Substitutions in a nanobody modelled against a tetratricopeptide repeat protein

The target was a tetratricopeptide repeat protein from Thiotrichaceae.

Target sequence: MEISTEMIQLLSQVGYLACFNGDVENGQMIMESVEDNCNGQAAALVGVAIARIYAGQFKEAAIILKDKVLTVEPDNMTAKCFLGISYFENDDKEGARDLFNEIIEKGGEDDKTIASFYLAELSNTRAVV

Starting nanobody, numbered sequentially along the chain: EVQLVESGGGTVQPGGSLRLSCEVSGTSFFIFIMGWDRQAPGKQRELVATISLGAGTMYADSVKGRFAISRDKDKNTVYLEMNNLKPEDTAVYYCDVLSMKYFPLRLSYSWGQGTQVTVSS

Predicted complex (target, then binder):
């Protein structure tokens, strides 16, 4: 079934709303439909990955961002930011650090602010715990 | 926009204990990391402790073993238990949060107005 770009974006918004209001199960079902029907749209796939992060599915989010978004849009700094967050939460410190350092160099001001925050976290977590 | 309100500060003697609380409120937000920074007069703000979405914790070396961070996910509240307090812990303590707001979908970093902790004999 083919779904318009406008409908995909609406479903993504409904999916985010469901997740943010605590209905993660239905939010994820909506985001799975978006993923299946978005025809590779990067913005929609980033939204799917965010919903995966919200659900604690960090490995799955990273796969979407790396394999489906960044292969098509290699300079998508938003996707790199959420990939870095996914790596951080999945305890892939080296991968997260590499991405956040790139964002410091190339990202917009909001992305740099987020990257700086996570880099500070990674520096302190490098100490033996 | 989220609002952060710190409480629990005060004056204690060296070796004393305090428990800081921070309530995060607002509409349509999601929190990735909560934490505590501190700033003594004339000094740079420094990170004290954080707790991530996956419940991983991080502590500054100067507070490890003395401070403990925790969160109550149902109340969007983060706590800092501070034990064996020292004069060098004297600072304004700020609660902070890395969050995402709804429409537009955007990450943001926010912090509160702070609560004073003073450790003196």
């Amino acid at each position: 079934m083919e779904i318009s770009t406008e409908m995909i974006q609406l479903l993504s918004q409904v999916g985010y709303l469901a997740c943010f209001n605590g209905d993660v199960e239905n939010g994820q079902m909506i985001m799975e439909s978006v993923e299946d029907n978005c025809n590779g749209q990067a913005a929609a796939l980033v939204g799917v990955a965010i919903a995966r992060i919200y659900a604690g599915q960090f490995k799955e989010a990273a796969i979407i961002l790396k394999d489906k978004v960044l292969t098509v849009e290699p300079d998508n700094m938003t996707a790199k930011c959420f990939l870095g967050i996914s790596y951080f939460e999945n305890d892939d410190k080296e991968g997260a650090r590499d991405l956040f350092n790139e964002i410091i160099e190339k990202g917009g001001e909001d992305d740099k602010t987020i990257a700086s925050f996570y880099l500070a976290e990674l520096s302190n977590t490098r100490a033996v715990v | 926009e989220v609002q952060l309100v710190e409480s629990g500060g005060g004056t204690v003697q060296p070796g004393g204990s305090l428990r800081l609380s921070c309530e995060v409120s607002g509409t349509s937000f999601f929190i990735f990391i909560m934490g505590w920074d501190r700033q003594a007069p004339g000094k740079q703000r420094e990170l004290v402790a954080t707790i991530s979405l996956g419940a991983g914790t991080m502590y500054a070396d100067s507070v490890k073993g003395r401070f403990a961070i925790s969160r109550d996910k149902d109340k969007n509240t983060v706590y800092l238990e501070m034990n064996n307090l020292k004069p060098e812990d004297t600072a304004v303590y700020y609660c902070d949060v890395l969050s995402m707001k709804y429409f537009p979908l955007r990450l943001s970093y926010s912090w509160g107005q702070g609560t004073q902790v003073t450790v003196s004999s």

Every structure and effect reported here came from computational prediction, not from measurement.

The first variant changed binder Phe30 to Gly in CDR1, removing a ring that lay against target Phe20 and Tyr54. Predicted affinity rose sharply. Glycine only grazed those residues, but binder Phe32 and Leu53 gained contact with Tyr54, suggesting that the ring had kept its neighbors from settling against the target. This variant became the parent.

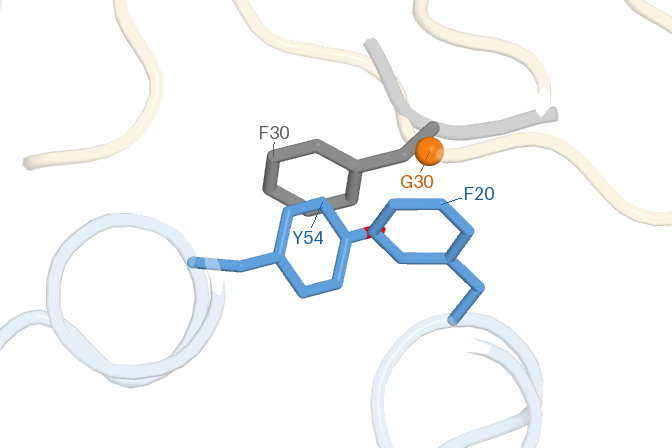
Phe30 to Gly beside target Phe20 and Tyr54, with the old side chain in gray, the new residue in orange and target residues in blue. The close-ups each come from a single predicted structure, whose polar contacts are dashed; some don't hold up in repeat predictions, and the text doesn't count them.

Binder Gly30 to Asn was paired with Leu53 to Phe in CDR2. The leucine had rested on target Ile53 and Tyr54, its backbone hydrogen-bonded to Glu89. The calculation strongly disfavored the pair. No reliable binding arrangement emerged, so contacts could not explain the loss, and the parent was retained.

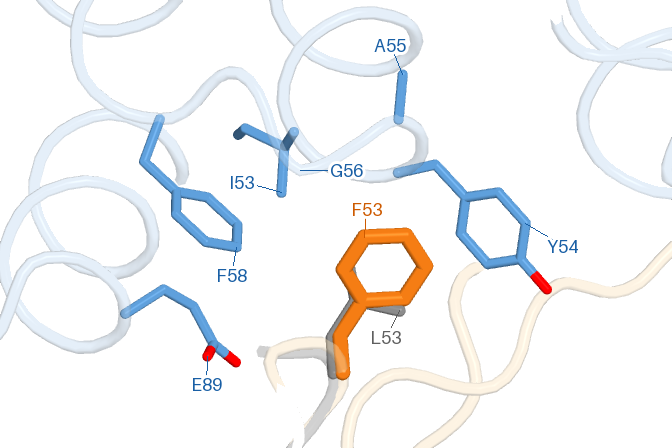
Leu53 to Phe, overlaid on the parent's pose, near target Ile53, Tyr54, Phe58 and Glu89.

In CDR1, Ile31 to Pro accompanied Phe32 to Met. The isoleucine had brushed target Tyr54, while the phenylalanine contacted Ile53, Tyr54 and Ile85. The combination was computed to be unfavorable. Proline made no persistent contact and methionine lost Ile85, although the binder's Gly30 backbone gained a hydrogen bond to Tyr54. Reduced packing or proline's constraint on the loop may have been responsible.

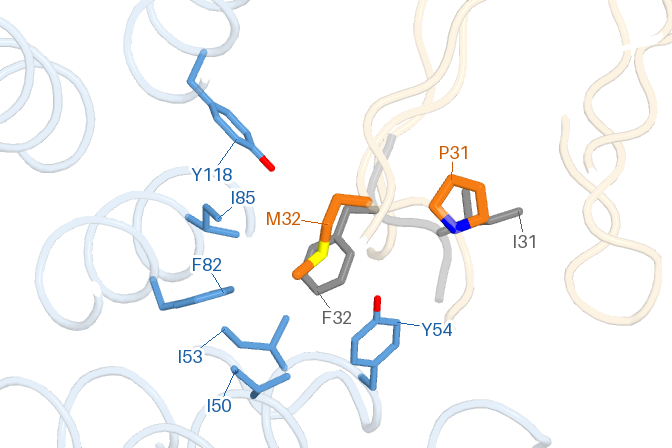
Ile31 to Pro and Phe32 to Met, with target Ile53, Tyr54, Phe82 and Ile85.

Gly30 to Tyr placed a ring near target Phe20 and Tyr54, and Arg106 to Lys altered a CDR3 residue that formed a salt bridge with target Asp110. Predicted affinity fell steeply. The complex could not be modelled with confidence, leaving it unclear whether the added bulk or the shorter cation mattered more.

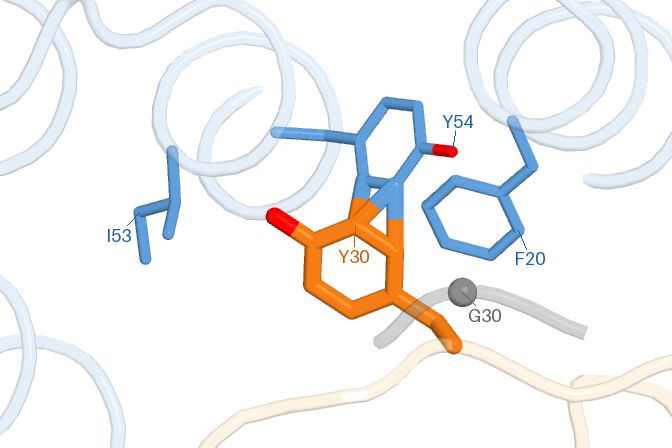
Gly30 to Tyr near target Phe20, Ile53 and Tyr54.

Gly30 to Arg was combined with Tyr109 to His, at a CDR3 position resting on target Phe117. This variant was disfavored by the calculation. Arginine lay against target Tyr54 and histidine still met Phe117. Renewed bulk at position 30, or a smaller, more polar ring at 109, could have offset these contacts.

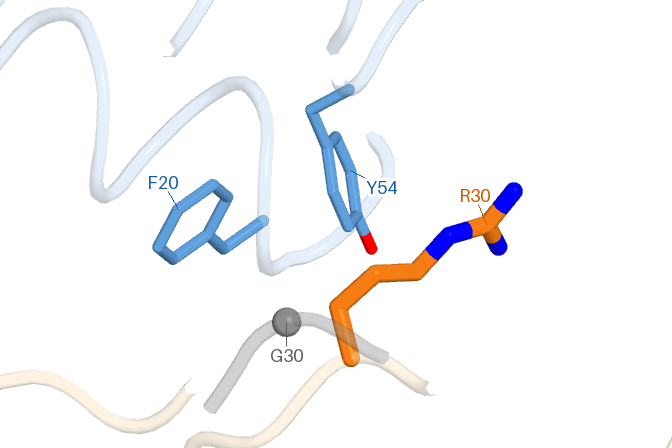
Gly30 to Arg beside target Phe20 and Tyr54.

Leu53 to Phe was next paired with Leu98 to Ile in CDR3, where the leucine contacted target Phe117 and Tyr118. Predicted affinity fell. Ile98 kept both partners and added target Ile114, but Phe53 retained only Tyr54, losing target Ile53 and the backbone bond to Glu89. The ring may have displaced CDR2, although its effect was not isolated.

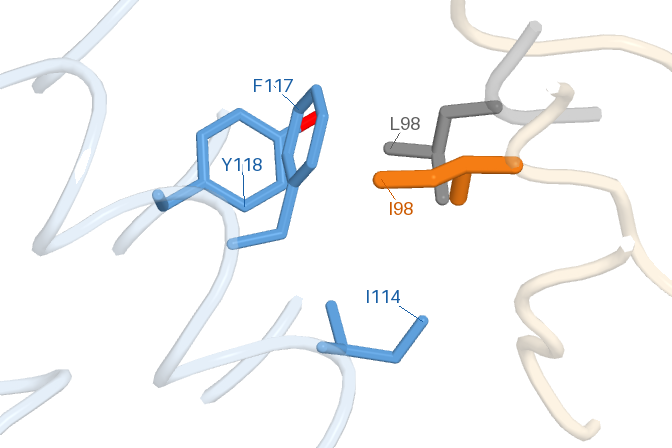
Leu98 to Ile among target Ile114, Phe117 and Tyr118.

Ser52 to Val replaced a CDR2 residue hydrogen-bonded to target Glu89, while Leu107 to Tyr replaced a CDR3 residue touching target Phe82 and Ile114. Together they were computed to be highly unfavorable. No dependable pose was obtained. Valine lacks serine's hydroxyl and tyrosine needs more room than leucine, so either could have contributed.

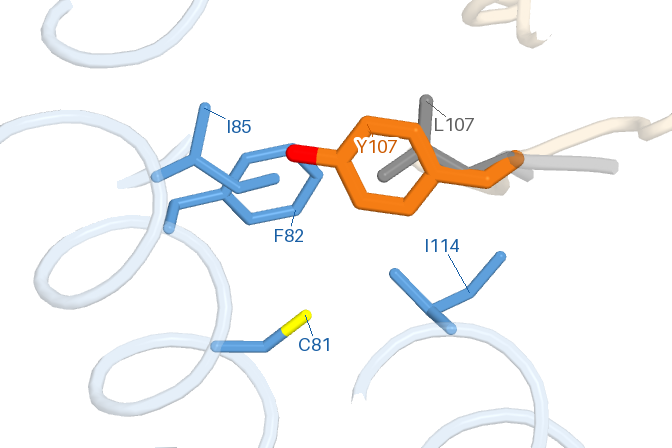
Leu107 to Tyr, overlaid on the parent's pose, near target Phe82, Ile85 and Ile114.

Another variant carried Gly30 to Trp, near target Phe20 and Tyr54, and Ser52 to Lys, at the hydrogen bond to Glu89. The calculation disfavored it. Tryptophan contacted both aromatics, and lysine hydrogen-bonded to the target Phe88 backbone and formed a salt bridge with Asp91. However, binder Phe32 lost target Tyr54 and binder Met58 lost Asn124, so the larger side chains may have unsettled their neighbors.

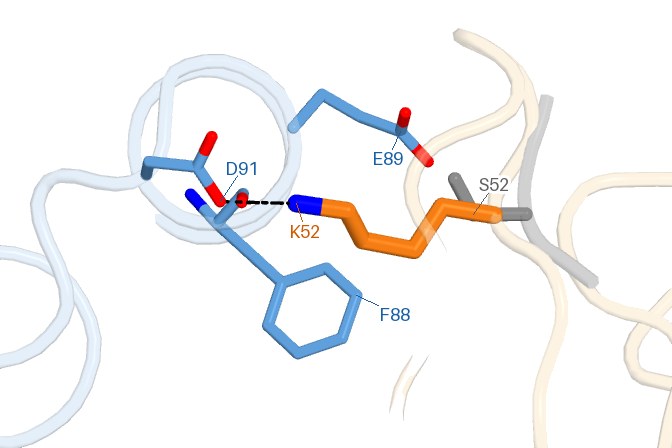
Ser52 to Lys with target Phe88, Glu89 and Asp91.

Gly30 to Trp was also tested with Tyr109 to Phe, which removed the hydroxyl from the ring lying on target Phe117. Predicted affinity declined. Trp30 reached target Phe20, Ile50 and Tyr54, and Phe109 added Val129. These extra contacts did not explain the decline, though it was consistent with position 30 tolerating bulk poorly.

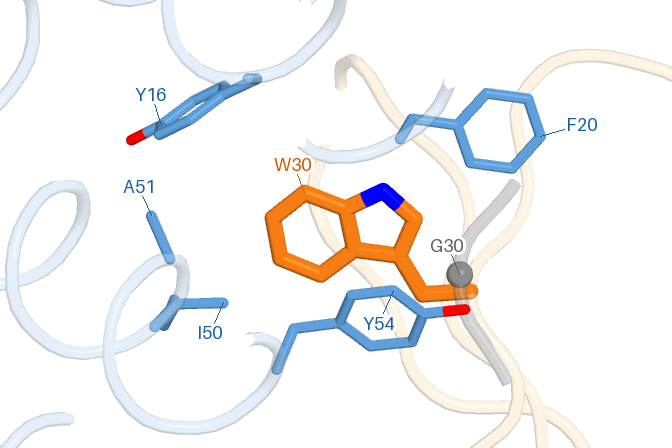
Gly30 to Trp near target Tyr16, Phe20, Ile50 and Tyr54.

Leu53 to Phe was combined with Met58 to Val, shortening a CDR2 side chain that contacted target Glu121 and Asn124. A large fall in predicted affinity followed. The binder could not be placed reliably, so the cause remained unresolved, although all three variants containing Phe53 had scored below the parent.

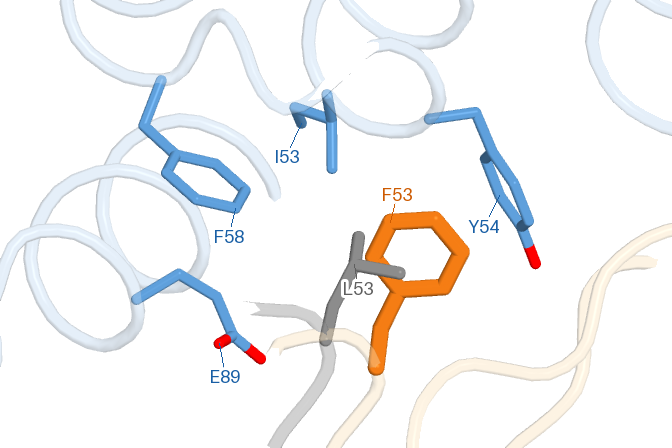
Leu53 to Phe near target Ile53, Tyr54, Phe58 and Glu89.

Leu53 to Met, beside target Ile53 and Tyr54, came with Tyr59 to Trp, at a CDR2 position without lasting target contact. This was computed to be unfavorable. Methionine spread onto target Phe58 and Glu89, and the Trp59 backbone bonded to Asn124. The backbone bond from position 53 to Glu89 disappeared, however, as did the contacts of binder Phe32 with Tyr54 and binder Met58 with Asn124. These losses may have outweighed the gains.

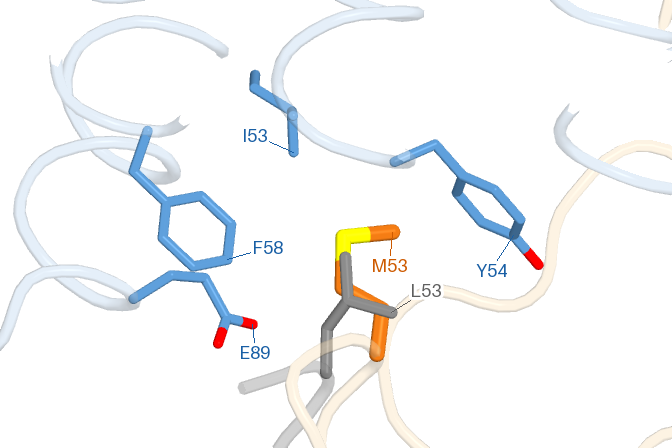
Leu53 to Met with target Ile53, Tyr54, Phe58 and Glu89.

Leu53 to Gln was paired with Leu107 to Phe, at the position touching target Phe82 and Ile114. Predicted affinity dropped. Glutamine kept the Glu89 bond and hydrogen-bonded to the target Tyr54 backbone but lost target Ile53, while phenylalanine found no new partners. A polar amide may have suited the nonpolar patch poorly, or the ring may have crowded CDR3.

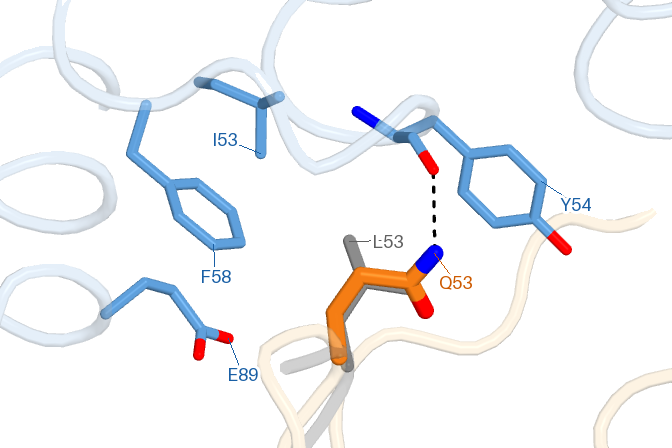
Leu53 to Gln with target Ile53, Tyr54, Phe58 and Glu89.

Gly56 to Arg added a side chain at a CDR2 position with no stable contact, and Leu107 to Ala trimmed the one against target Phe82 and Ile114. The calculation strongly favored this variant. Arginine lay along target Phe88 and Glu89, bonded to the Phe88 backbone and formed a salt bridge with Asp91, despite the nearby positive charge of Lys93. Alanine touched target Thr113 and Ile114, and its backbone bonded to Asp110. The pose shifted, with binder Phe32 gaining target Phe20 and Phe82 while some CDR3 contacts with Tyr16, Leu17 and Phe20 were lost. Charge pairing and closer backbone approach may both have helped. Both substitutions entered the parent.

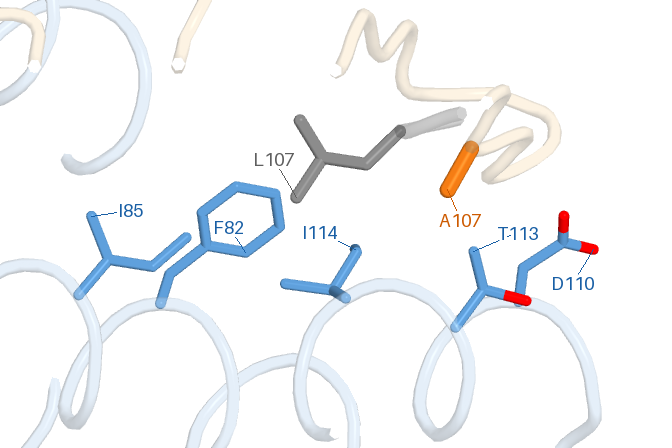
Leu107 to Ala with target Phe82, Asp110, Thr113 and Ile114.

In CDR1, Phe29 to Arg altered a residue that grazed target Phe20, and Phe32 to Leu altered one now contacting Phe20, Tyr54 and Phe82. Predicted affinity rose. Arginine remained peripheral, whereas leucine met target Ile85 and Ile114. Binder Met100 gave up those two isoleucines and regained Phe20, and binder Phe103 lost Gln13. A better fit of the nonpolar side chains was plausible, although neither substitution was tested alone. This became the parent.

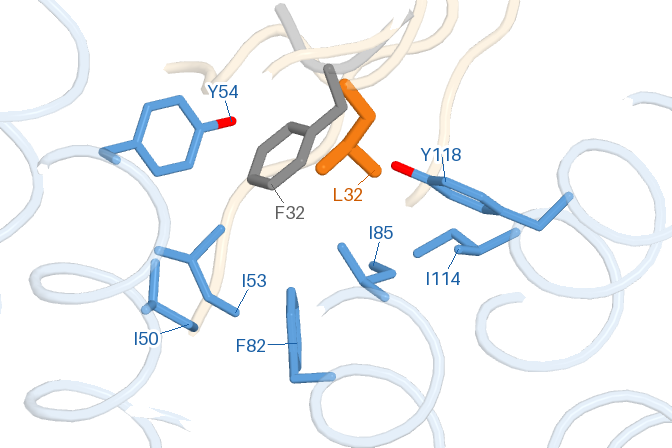
Phe32 to Leu with target Tyr54, Phe82, Ile85 and Ile114.

Gly26 to Ser and Arg29 to Ile changed CDR1 residues that lightly touched target Asn21 and Phe20, respectively. Predicted affinity was essentially unchanged. Serine made no persistent contact and isoleucine only skimmed target Leu17 and Phe20, consistent with peripheral roles. Binder Thr27 lost its backbone bond to Asn21 and Arg106 its salt bridge with Asp110, without an evident net cost. The parent was kept.

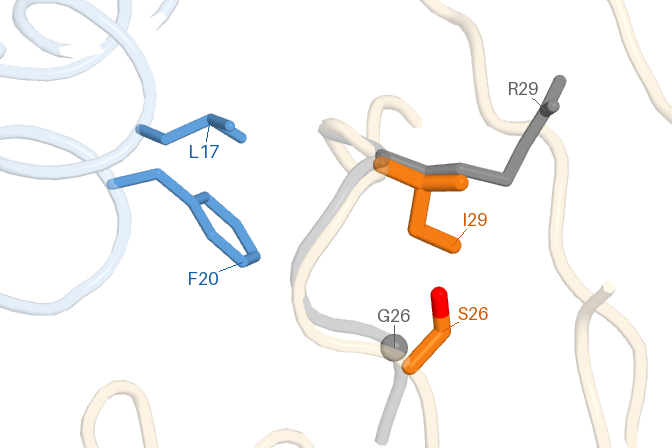
Gly26 to Ser and Arg29 to Ile, with target Leu17 and Phe20.

Binder Gly54 to Val modified a CDR2 residue whose backbone hydrogen-bonded to target Glu89. The substitution was computed to be unfavorable. Valine preserved that bond and contacted target Phe58 and Glu89, but binder Arg56 no longer lay against Glu89. The branched side chain probably strained the loop or displaced the arginine.

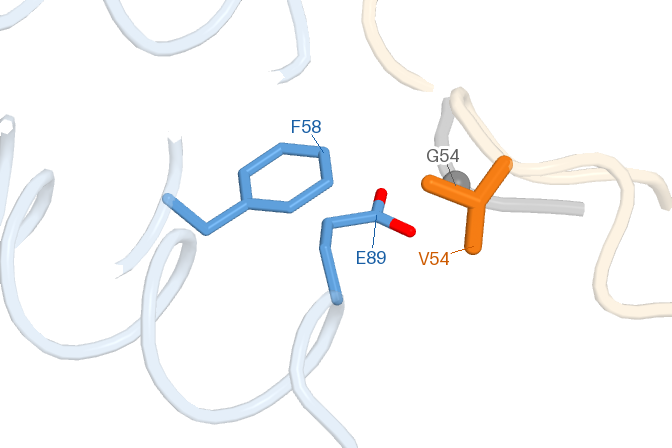
Gly54 to Val beside target Phe58 and Glu89.

The best design overall carried Phe29 to Arg, Phe30 to Gly, Phe32 to Leu, Gly56 to Arg and Leu107 to Ala. Its interface was modelled with confidence, and its predicted affinity was far above that of the starting nanobody.

Final sequence: EVQLVESGGGTVQPGGSLRLSCEVSGTSRGILIMGWDRQAPGKQRELVATISLGARTMYADSVKGRFAISRDKDKNTVYLEMNNLKPEDTAVYYCDVLSMKYFPLRASYSWGQGTQVTVSS

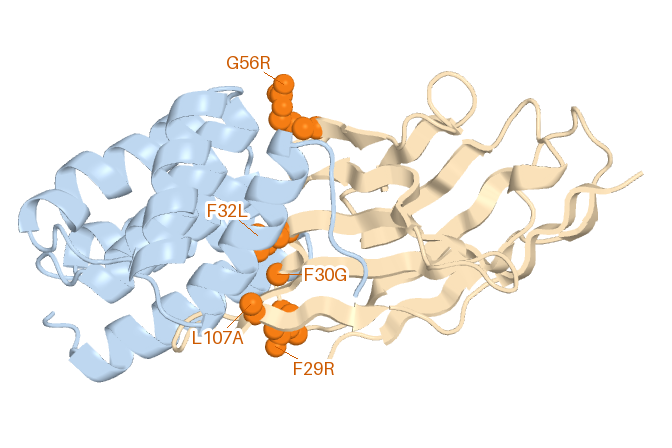
The final complex, with the target in pale blue, the binder in pale orange and side chains differing from the start as orange spheres.

The predictions favored a binder that covered the target's nonpolar helical surface with aliphatic and aromatic side chains. Binder Leu32 met Ile85 and Ile114, Leu53 met Tyr54, and Ile33, Leu98 and Tyr109 shared Phe117. Binder Met100, Tyr102 and Leu105 covered the region around target Tyr16, Phe20, Ile50 and Phe82. Acidic target residues were matched by hydrogen-bond donors and cations: Glu89 by binder Ser52 and the backbone at 53 and 54, Glu121 by Thr50, Asp91 by Arg56, and Asp110 by Arg106 and the Ala107 backbone. Binder Asp96 paired with target Arg126.

The calculation also favored small residues at binder positions 30, 54 and 107, while 26 and 29 appeared tolerant. It argued against adding bulk at those small positions, replacing Leu53 or giving up Ser52, although only the preferences for glycine at 30 and 54 were supported by single substitutions. Extra contacts often failed to raise predicted affinity, particularly when neighboring residues lost theirs.